# A minibinder for an RNA 2',3'-cyclic phosphodiesterase

This site on an RNA 2',3'-cyclic phosphodiesterase from Pseudomonadota posed a problem of mixed chemistry. Aromatic rings lay among acidic and basic side chains, so a binder had to cover greasy surface without stranding charges. All structures and binding outcomes described here were computed, not measured.

Target sequence: MTRRLFIAIPVPEDISERLLMLEAEVAGASWRLPEHFHLTLRFIGDVDGAFARDIDHELGQIVAAPFEIALAGAGSFGGKEPSALWAGVDAPPDLARLASACERAVQRAGLPAEPRKYKPHVTLAYCNGTRDYDVANFLQDTSEFRTDRFWVDHFCMYSSRATKAGSRYVEEAVYPLVGTRAVP

Starting binder, 67 residues: MKETAEEMIALFRALIEQAADRGYDPNDELVKAMKKALRELEEGKPPPDVEQIYKDLQRALYRGALR

In each round, a script made one or two swaps in the best binder so far, called the reference. Unlabelled residues belong to the binder.

## Helix 1 and the aromatic patch

Round 1 tried p.Arg22Met in helix 1, where the arginine lay against target Phe43 and formed a salt bridge with target Glu114. The swap was predicted to stabilize the complex and was kept. Methionine gave up the bridge but retained the ring contact, suggesting that a flexible, nonpolar chain suited this spot.

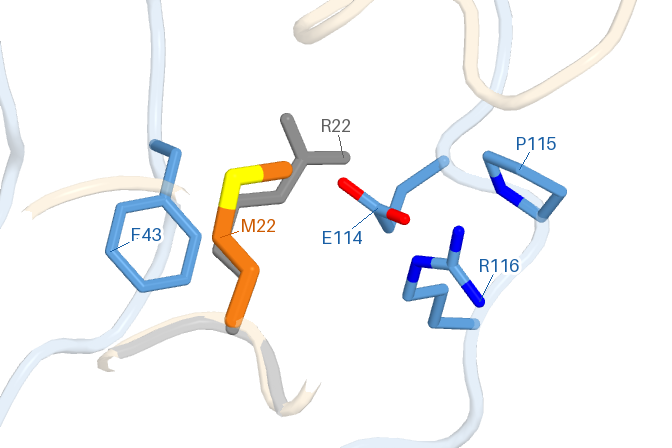
The p.Arg22Met swap near target Phe43 and Glu114, with the old side chain gray, the new one orange and target residues blue. The close-ups each come from a single predicted structure, whose polar contacts are dashed; the text counts only contacts that most of the models share.

Round 2 paired p.Glu17Phe/p.Ala20Lys. Both original residues touched target Tyr126, and Ala20 also met target Ser83. The design ranked far lower and was dropped. Lys20 added a hydrogen bond to the backbone of target Cys127, and Phe17 still met the tyrosine, but Asp21 lost its hydrogen bond there. The larger side chains may have disturbed that fit.

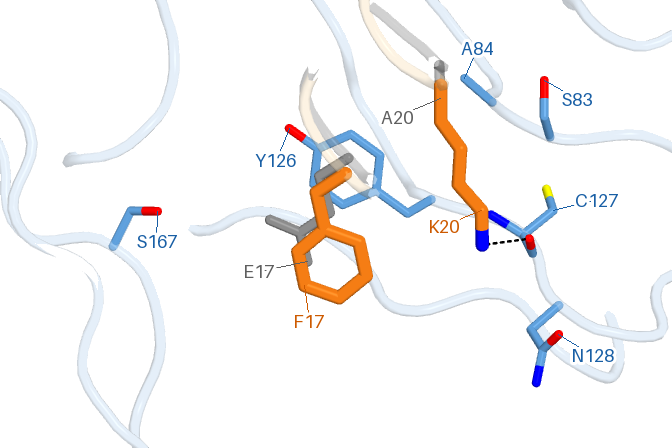
The p.Glu17Phe/p.Ala20Lys swaps near target Ser83, Tyr126 and Cys127.

In round 3, p.Ala14Leu/p.Gln18Arg replaced an alanine whose backbone hydrogen-bonded to target Arg4 and a glutamine resting on target Phe43. The pair came out far behind in the prediction. Leu14 contacted target Ala162 and Arg18 stayed on the ring, but the backbone bond disappeared. Positive charge near target Arg4 was a plausible liability.

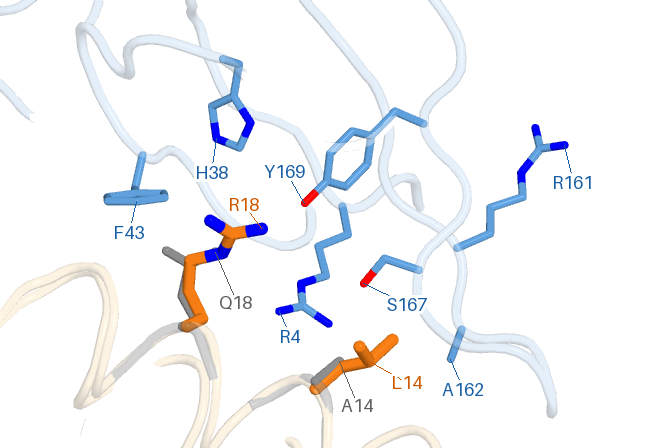
The p.Ala14Leu/p.Gln18Arg swaps near target Arg4, Phe43 and Ala162.

## Around target Arg4

Round 4 introduced p.Gly23Ala/p.Gln58Asp. Loop residue Gly23 grazed target Phe77, while Gln58 in helix 3 hydrogen-bonded to target Asp46. Together they were predicted to boost binding, and both entered the reference. Ala23 settled against target Phe77, Asp58 formed a salt bridge with target Arg4, and Tyr62 gained a hydrogen bond to that arginine. These gains apparently outweighed placing Asp58 near the like-charged target Asp46.

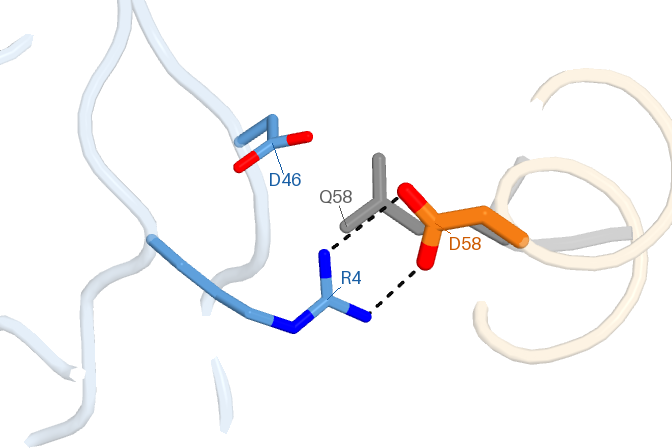
The p.Gln58Asp swap beside target Arg4 and Asp46.

Round 5 tested p.Leu11Glu/p.Leu30Pro. Leu11 brushed target Ala162, and Leu30 in helix 2 had no lasting target contact. The variant ranked lower and was set aside. Although Glu11 paired with target Arg4, Tyr62 lost its hydrogen bond to that residue and its contact with target Phe43. Proline may also have strained helix 2.

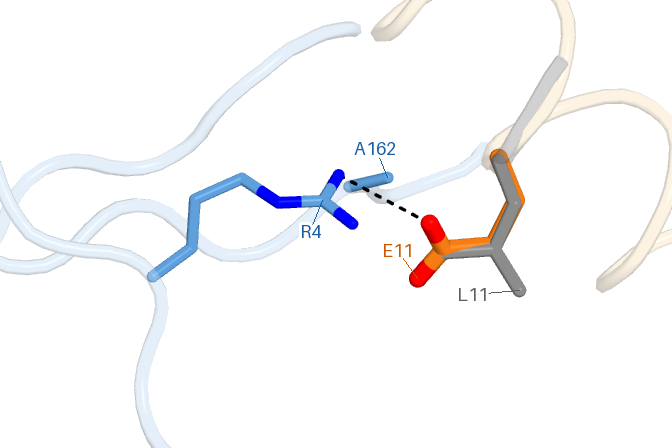
The p.Leu11Glu swap near target Arg4 and Ala162.

For round 6, p.Ala14Gln/p.Arg63Asn altered two marginal contacts: Ala14 with target Ala162 and Ser167, and Arg63 with target Pro112. Predicted binding was essentially unchanged, so the reference stayed. Gln14 hydrogen-bonded to target Arg4, Ser160 and Ser167, while Asn63 remained peripheral. The contacts did not explain the lack of gain.

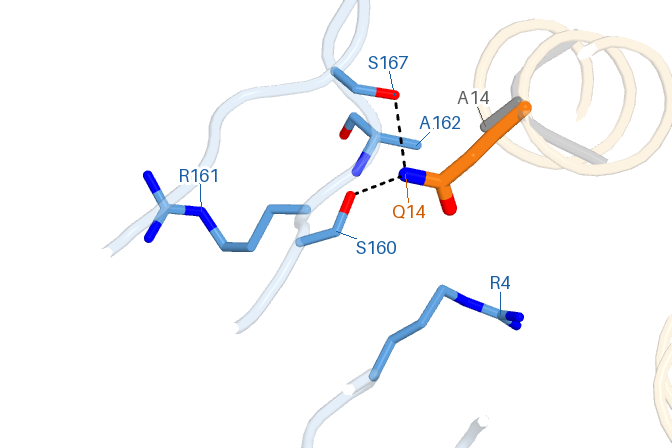
The p.Ala14Gln swap among target Arg4, Ser160, Ala162 and Ser167.

Round 7 combined p.Leu15Ile/p.Ala20Asp. Leu15 skimmed target Arg4, and Ala20 sat against target Ser83 and Tyr126. The pair was predicted to destabilize the complex greatly, and no reliable arrangement emerged. As in round 2, position 20 may have resisted a larger, charged residue, though isoleucine's lower helix propensity could have contributed.

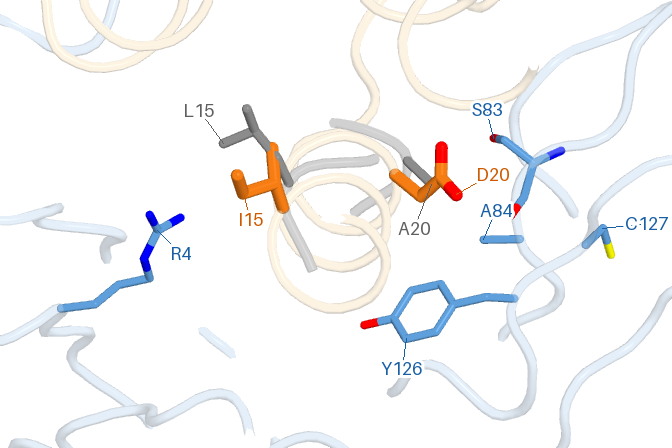
The p.Leu15Ile/p.Ala20Asp swaps near target Arg4, Ser83 and Tyr126.

In round 8, p.Leu11Phe/p.Asp58Glu enlarged both the leucine near target Ala162 and the aspartate paired with target Arg4. The result fell far behind in the prediction. Phe11 made only glancing contacts, and Glu58 lost the salt bridge despite keeping the charge. The acid's length probably mattered, although the phenylalanine could have shared the blame.

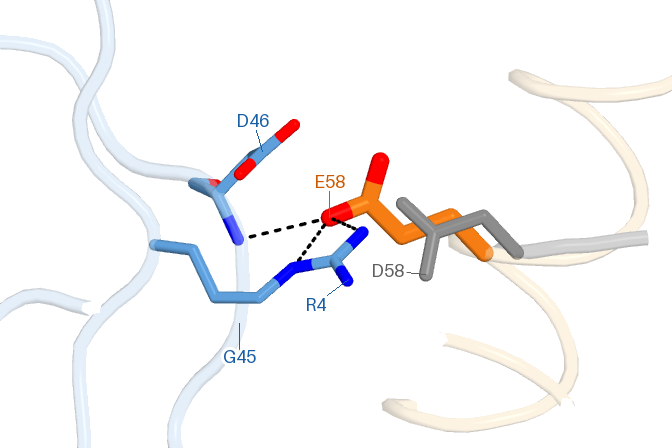
The p.Asp58Glu swap near target Arg4, Gly45 and Asp46.

Round 9 made a single swap, p.Gln18Pro, at the glutamine lying on target Phe43. It was predicted to diminish binding sharply, leaving the binder's placement uncertain. Proline lacks a backbone amide hydrogen and likely distorted helix 1.

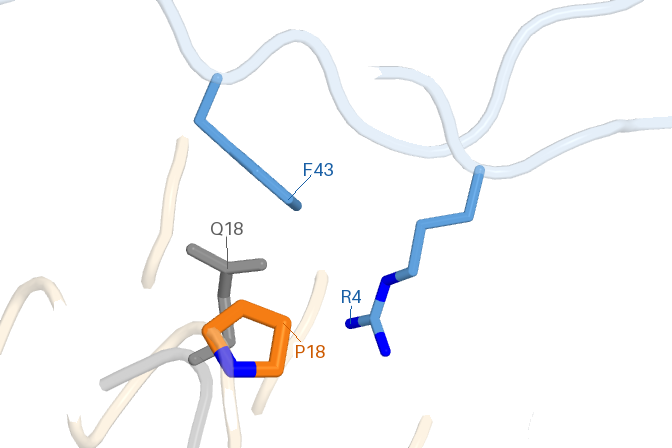
The p.Gln18Pro swap near target Arg4 and Phe43.

## The ends of helix 1 and the loops

Round 10 applied p.Glu6Lys/p.Met22Trp. Glu6 formed a salt bridge with target Lys164, and Met22 touched target Phe43 and Arg116. This design ranked far lower, with no trustworthy docking. Charge reversal beside the lysine and the bulk of tryptophan were both plausible causes.

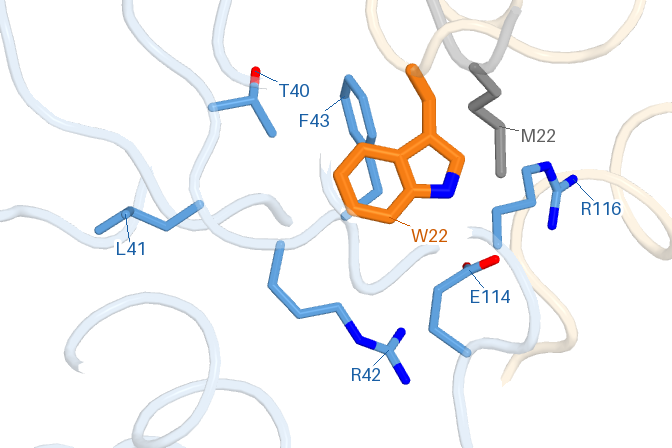
The p.Met22Trp swap near target Phe43, Glu114 and Arg116.

Round 11 examined p.Leu66Ser in the tail, where the leucine had no persistent target contact in the reference. The variant came out about level in the prediction and was not kept. Serine was equally unengaged, suggesting a tolerant position. Elsewhere, Tyr24 bonded to target Arg116 and Lys35 to target Glu81, without evident benefit.

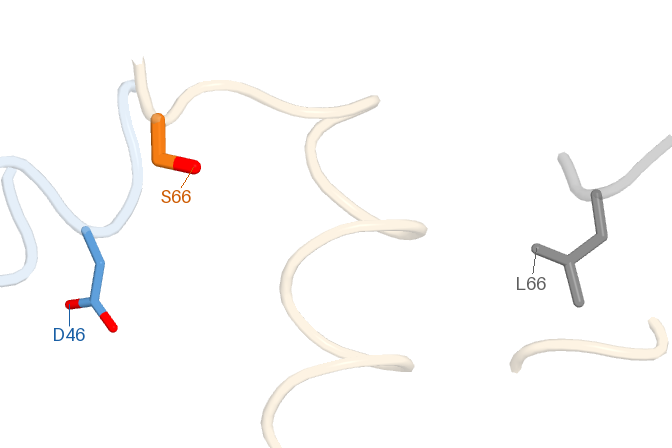
The p.Leu66Ser swap and target Asp46, with the old binder overlaid on the new pose.

In round 12, p.Glu17Ala/p.Asn27Phe replaced the glutamate against target Tyr126 and a loop asparagine hydrogen-bonded to target Glu81. Predicted binding dropped steeply, and the complex could not be modelled with confidence. Both swaps removed polar groups, and either loss could have mattered.

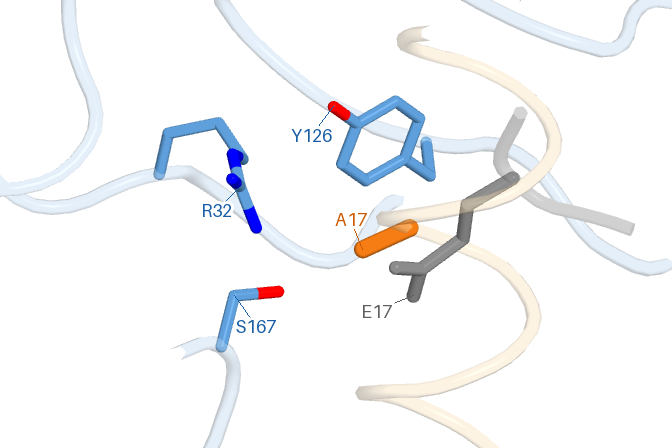
The p.Glu17Ala swap near target Arg32, Tyr126 and Ser167.

Round 13 tried p.Pro26Gly/p.Leu61Val. Pro26 rested on target Gly78 and Glu81, whereas Leu61 in helix 3 made no consistent target contact. The swaps were predicted to destabilize the complex markedly. The binder shifted, Gly26 disengaged, and Ala23 left target Phe77. A looser loop or altered packing within the binder could have been responsible.

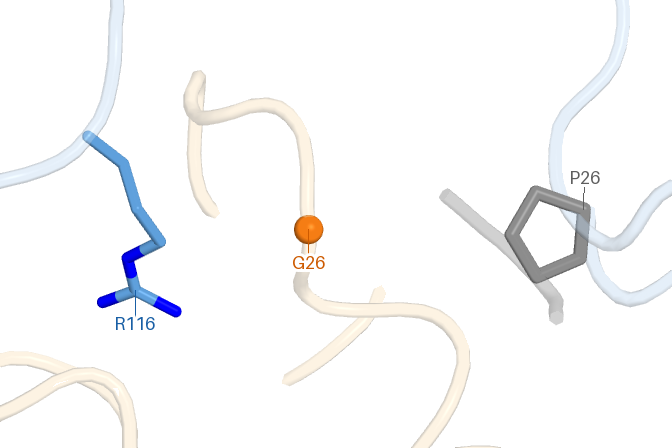
The p.Pro26Gly swap and target Arg116, with the old binder overlaid on the new pose.

## Between target Phe43 and Arg4

Round 14 brought p.Met22Asp/p.Leu61Ser, changing the methionine on target Phe43 and Arg116 along with the same helix 3 leucine. The design ranked far lower. It docked differently, with Asp22 bridging to target Arg4. Lost nonpolar contact was a likely cause, though Leu61 may also have supported the fold.

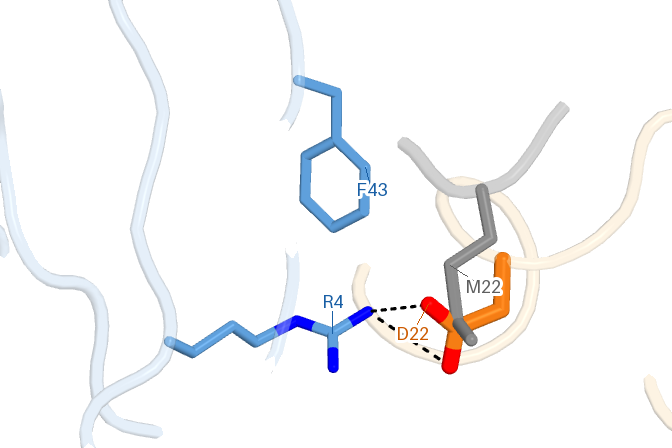
The p.Met22Asp swap with target Arg4 and Phe43, the old binder overlaid on the new pose.

Round 15 tested p.Tyr54Phe/p.Tyr62Ala in helix 3. Tyr54 lay at the fringe of target Arg4, while Tyr62 hydrogen-bonded to it and covered target Phe43, Ile44 and Gly45. The pair was predicted to diminish binding severely. Neither replacement held a target contact, and the binder slid. Removing the broadly engaged Tyr62 ring was probably the greater loss.

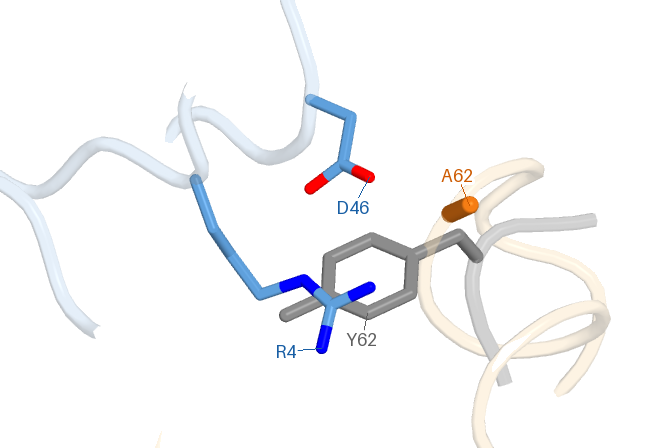
The p.Tyr62Ala swap with target Arg4 and Asp46, the old binder overlaid on the new pose.

Round 16 combined p.Ala14Gln/p.Gln18Glu, at the alanine bordering target Ala162 and Ser167 and the glutamine on target Phe43. It came out ahead in the prediction and became the reference. Gln14 hydrogen-bonded to target Ser160 and Ser167, and Glu18 formed a salt bridge with target Arg4, which lost its hydrogen bond to Tyr62. Since Gln14 had brought no net gain in round 6, the new acid seemed the likelier contributor, though it was never tested alone.

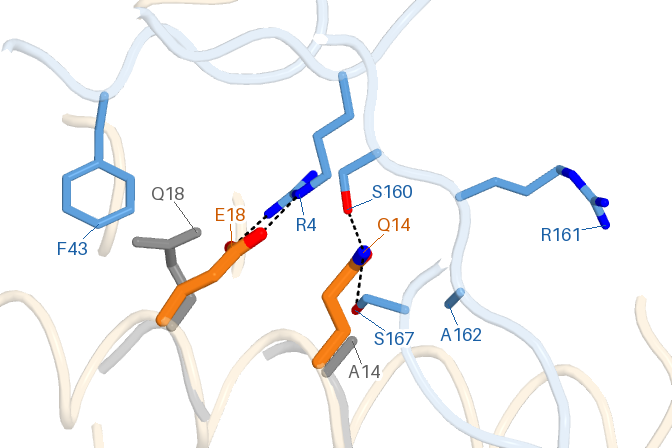
The p.Ala14Gln/p.Gln18Glu swaps near target Arg4, Phe43, Ser160 and Ser167.

## What the target asks of a binder

The best design carried p.Ala14Gln/p.Gln18Glu/p.Arg22Met/p.Gly23Ala/p.Gln58Asp. It ranked far higher than the starting binder, with a confidently predicted interface.

Final sequence: MKETAEEMIALFRQLIEEAADMAYDPNDELVKAMKKALRELEEGKPPPDVEQIYKDLDRALYRGALR

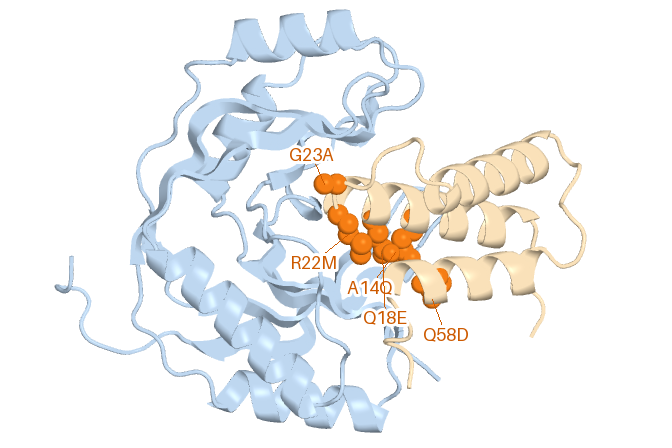
The final complex, with the target pale blue, the binder pale orange and side chains that differ from the start as orange spheres.

The predictions favored acids facing target Arg4: glutamate at 18 and the shorter aspartate at 58. Around target Phe43 they favored methionine at 22 and tyrosine at 62, and near target Tyr126 a small residue at 20 between Glu17 and the hydrogen-bonding Asp21. At the edges, the best design placed Glu6 by target Lys164, Gln14 by target Ser160 and Ser167, Ala23 on target Phe77, and Pro26 on target Gly78 and Glu81.

The clearest thing to avoid was proline at 18. Paired swaps also argued, less directly, against positive charge at 6 or 18, large or charged residues at 20, tryptophan or aspartate at 22, and shrinking Glu17, Pro26, Leu61 or Tyr62. New salt bridges and hydrogen bonds were not enough by themselves: the favored designs added them while keeping the target's aromatic rings covered.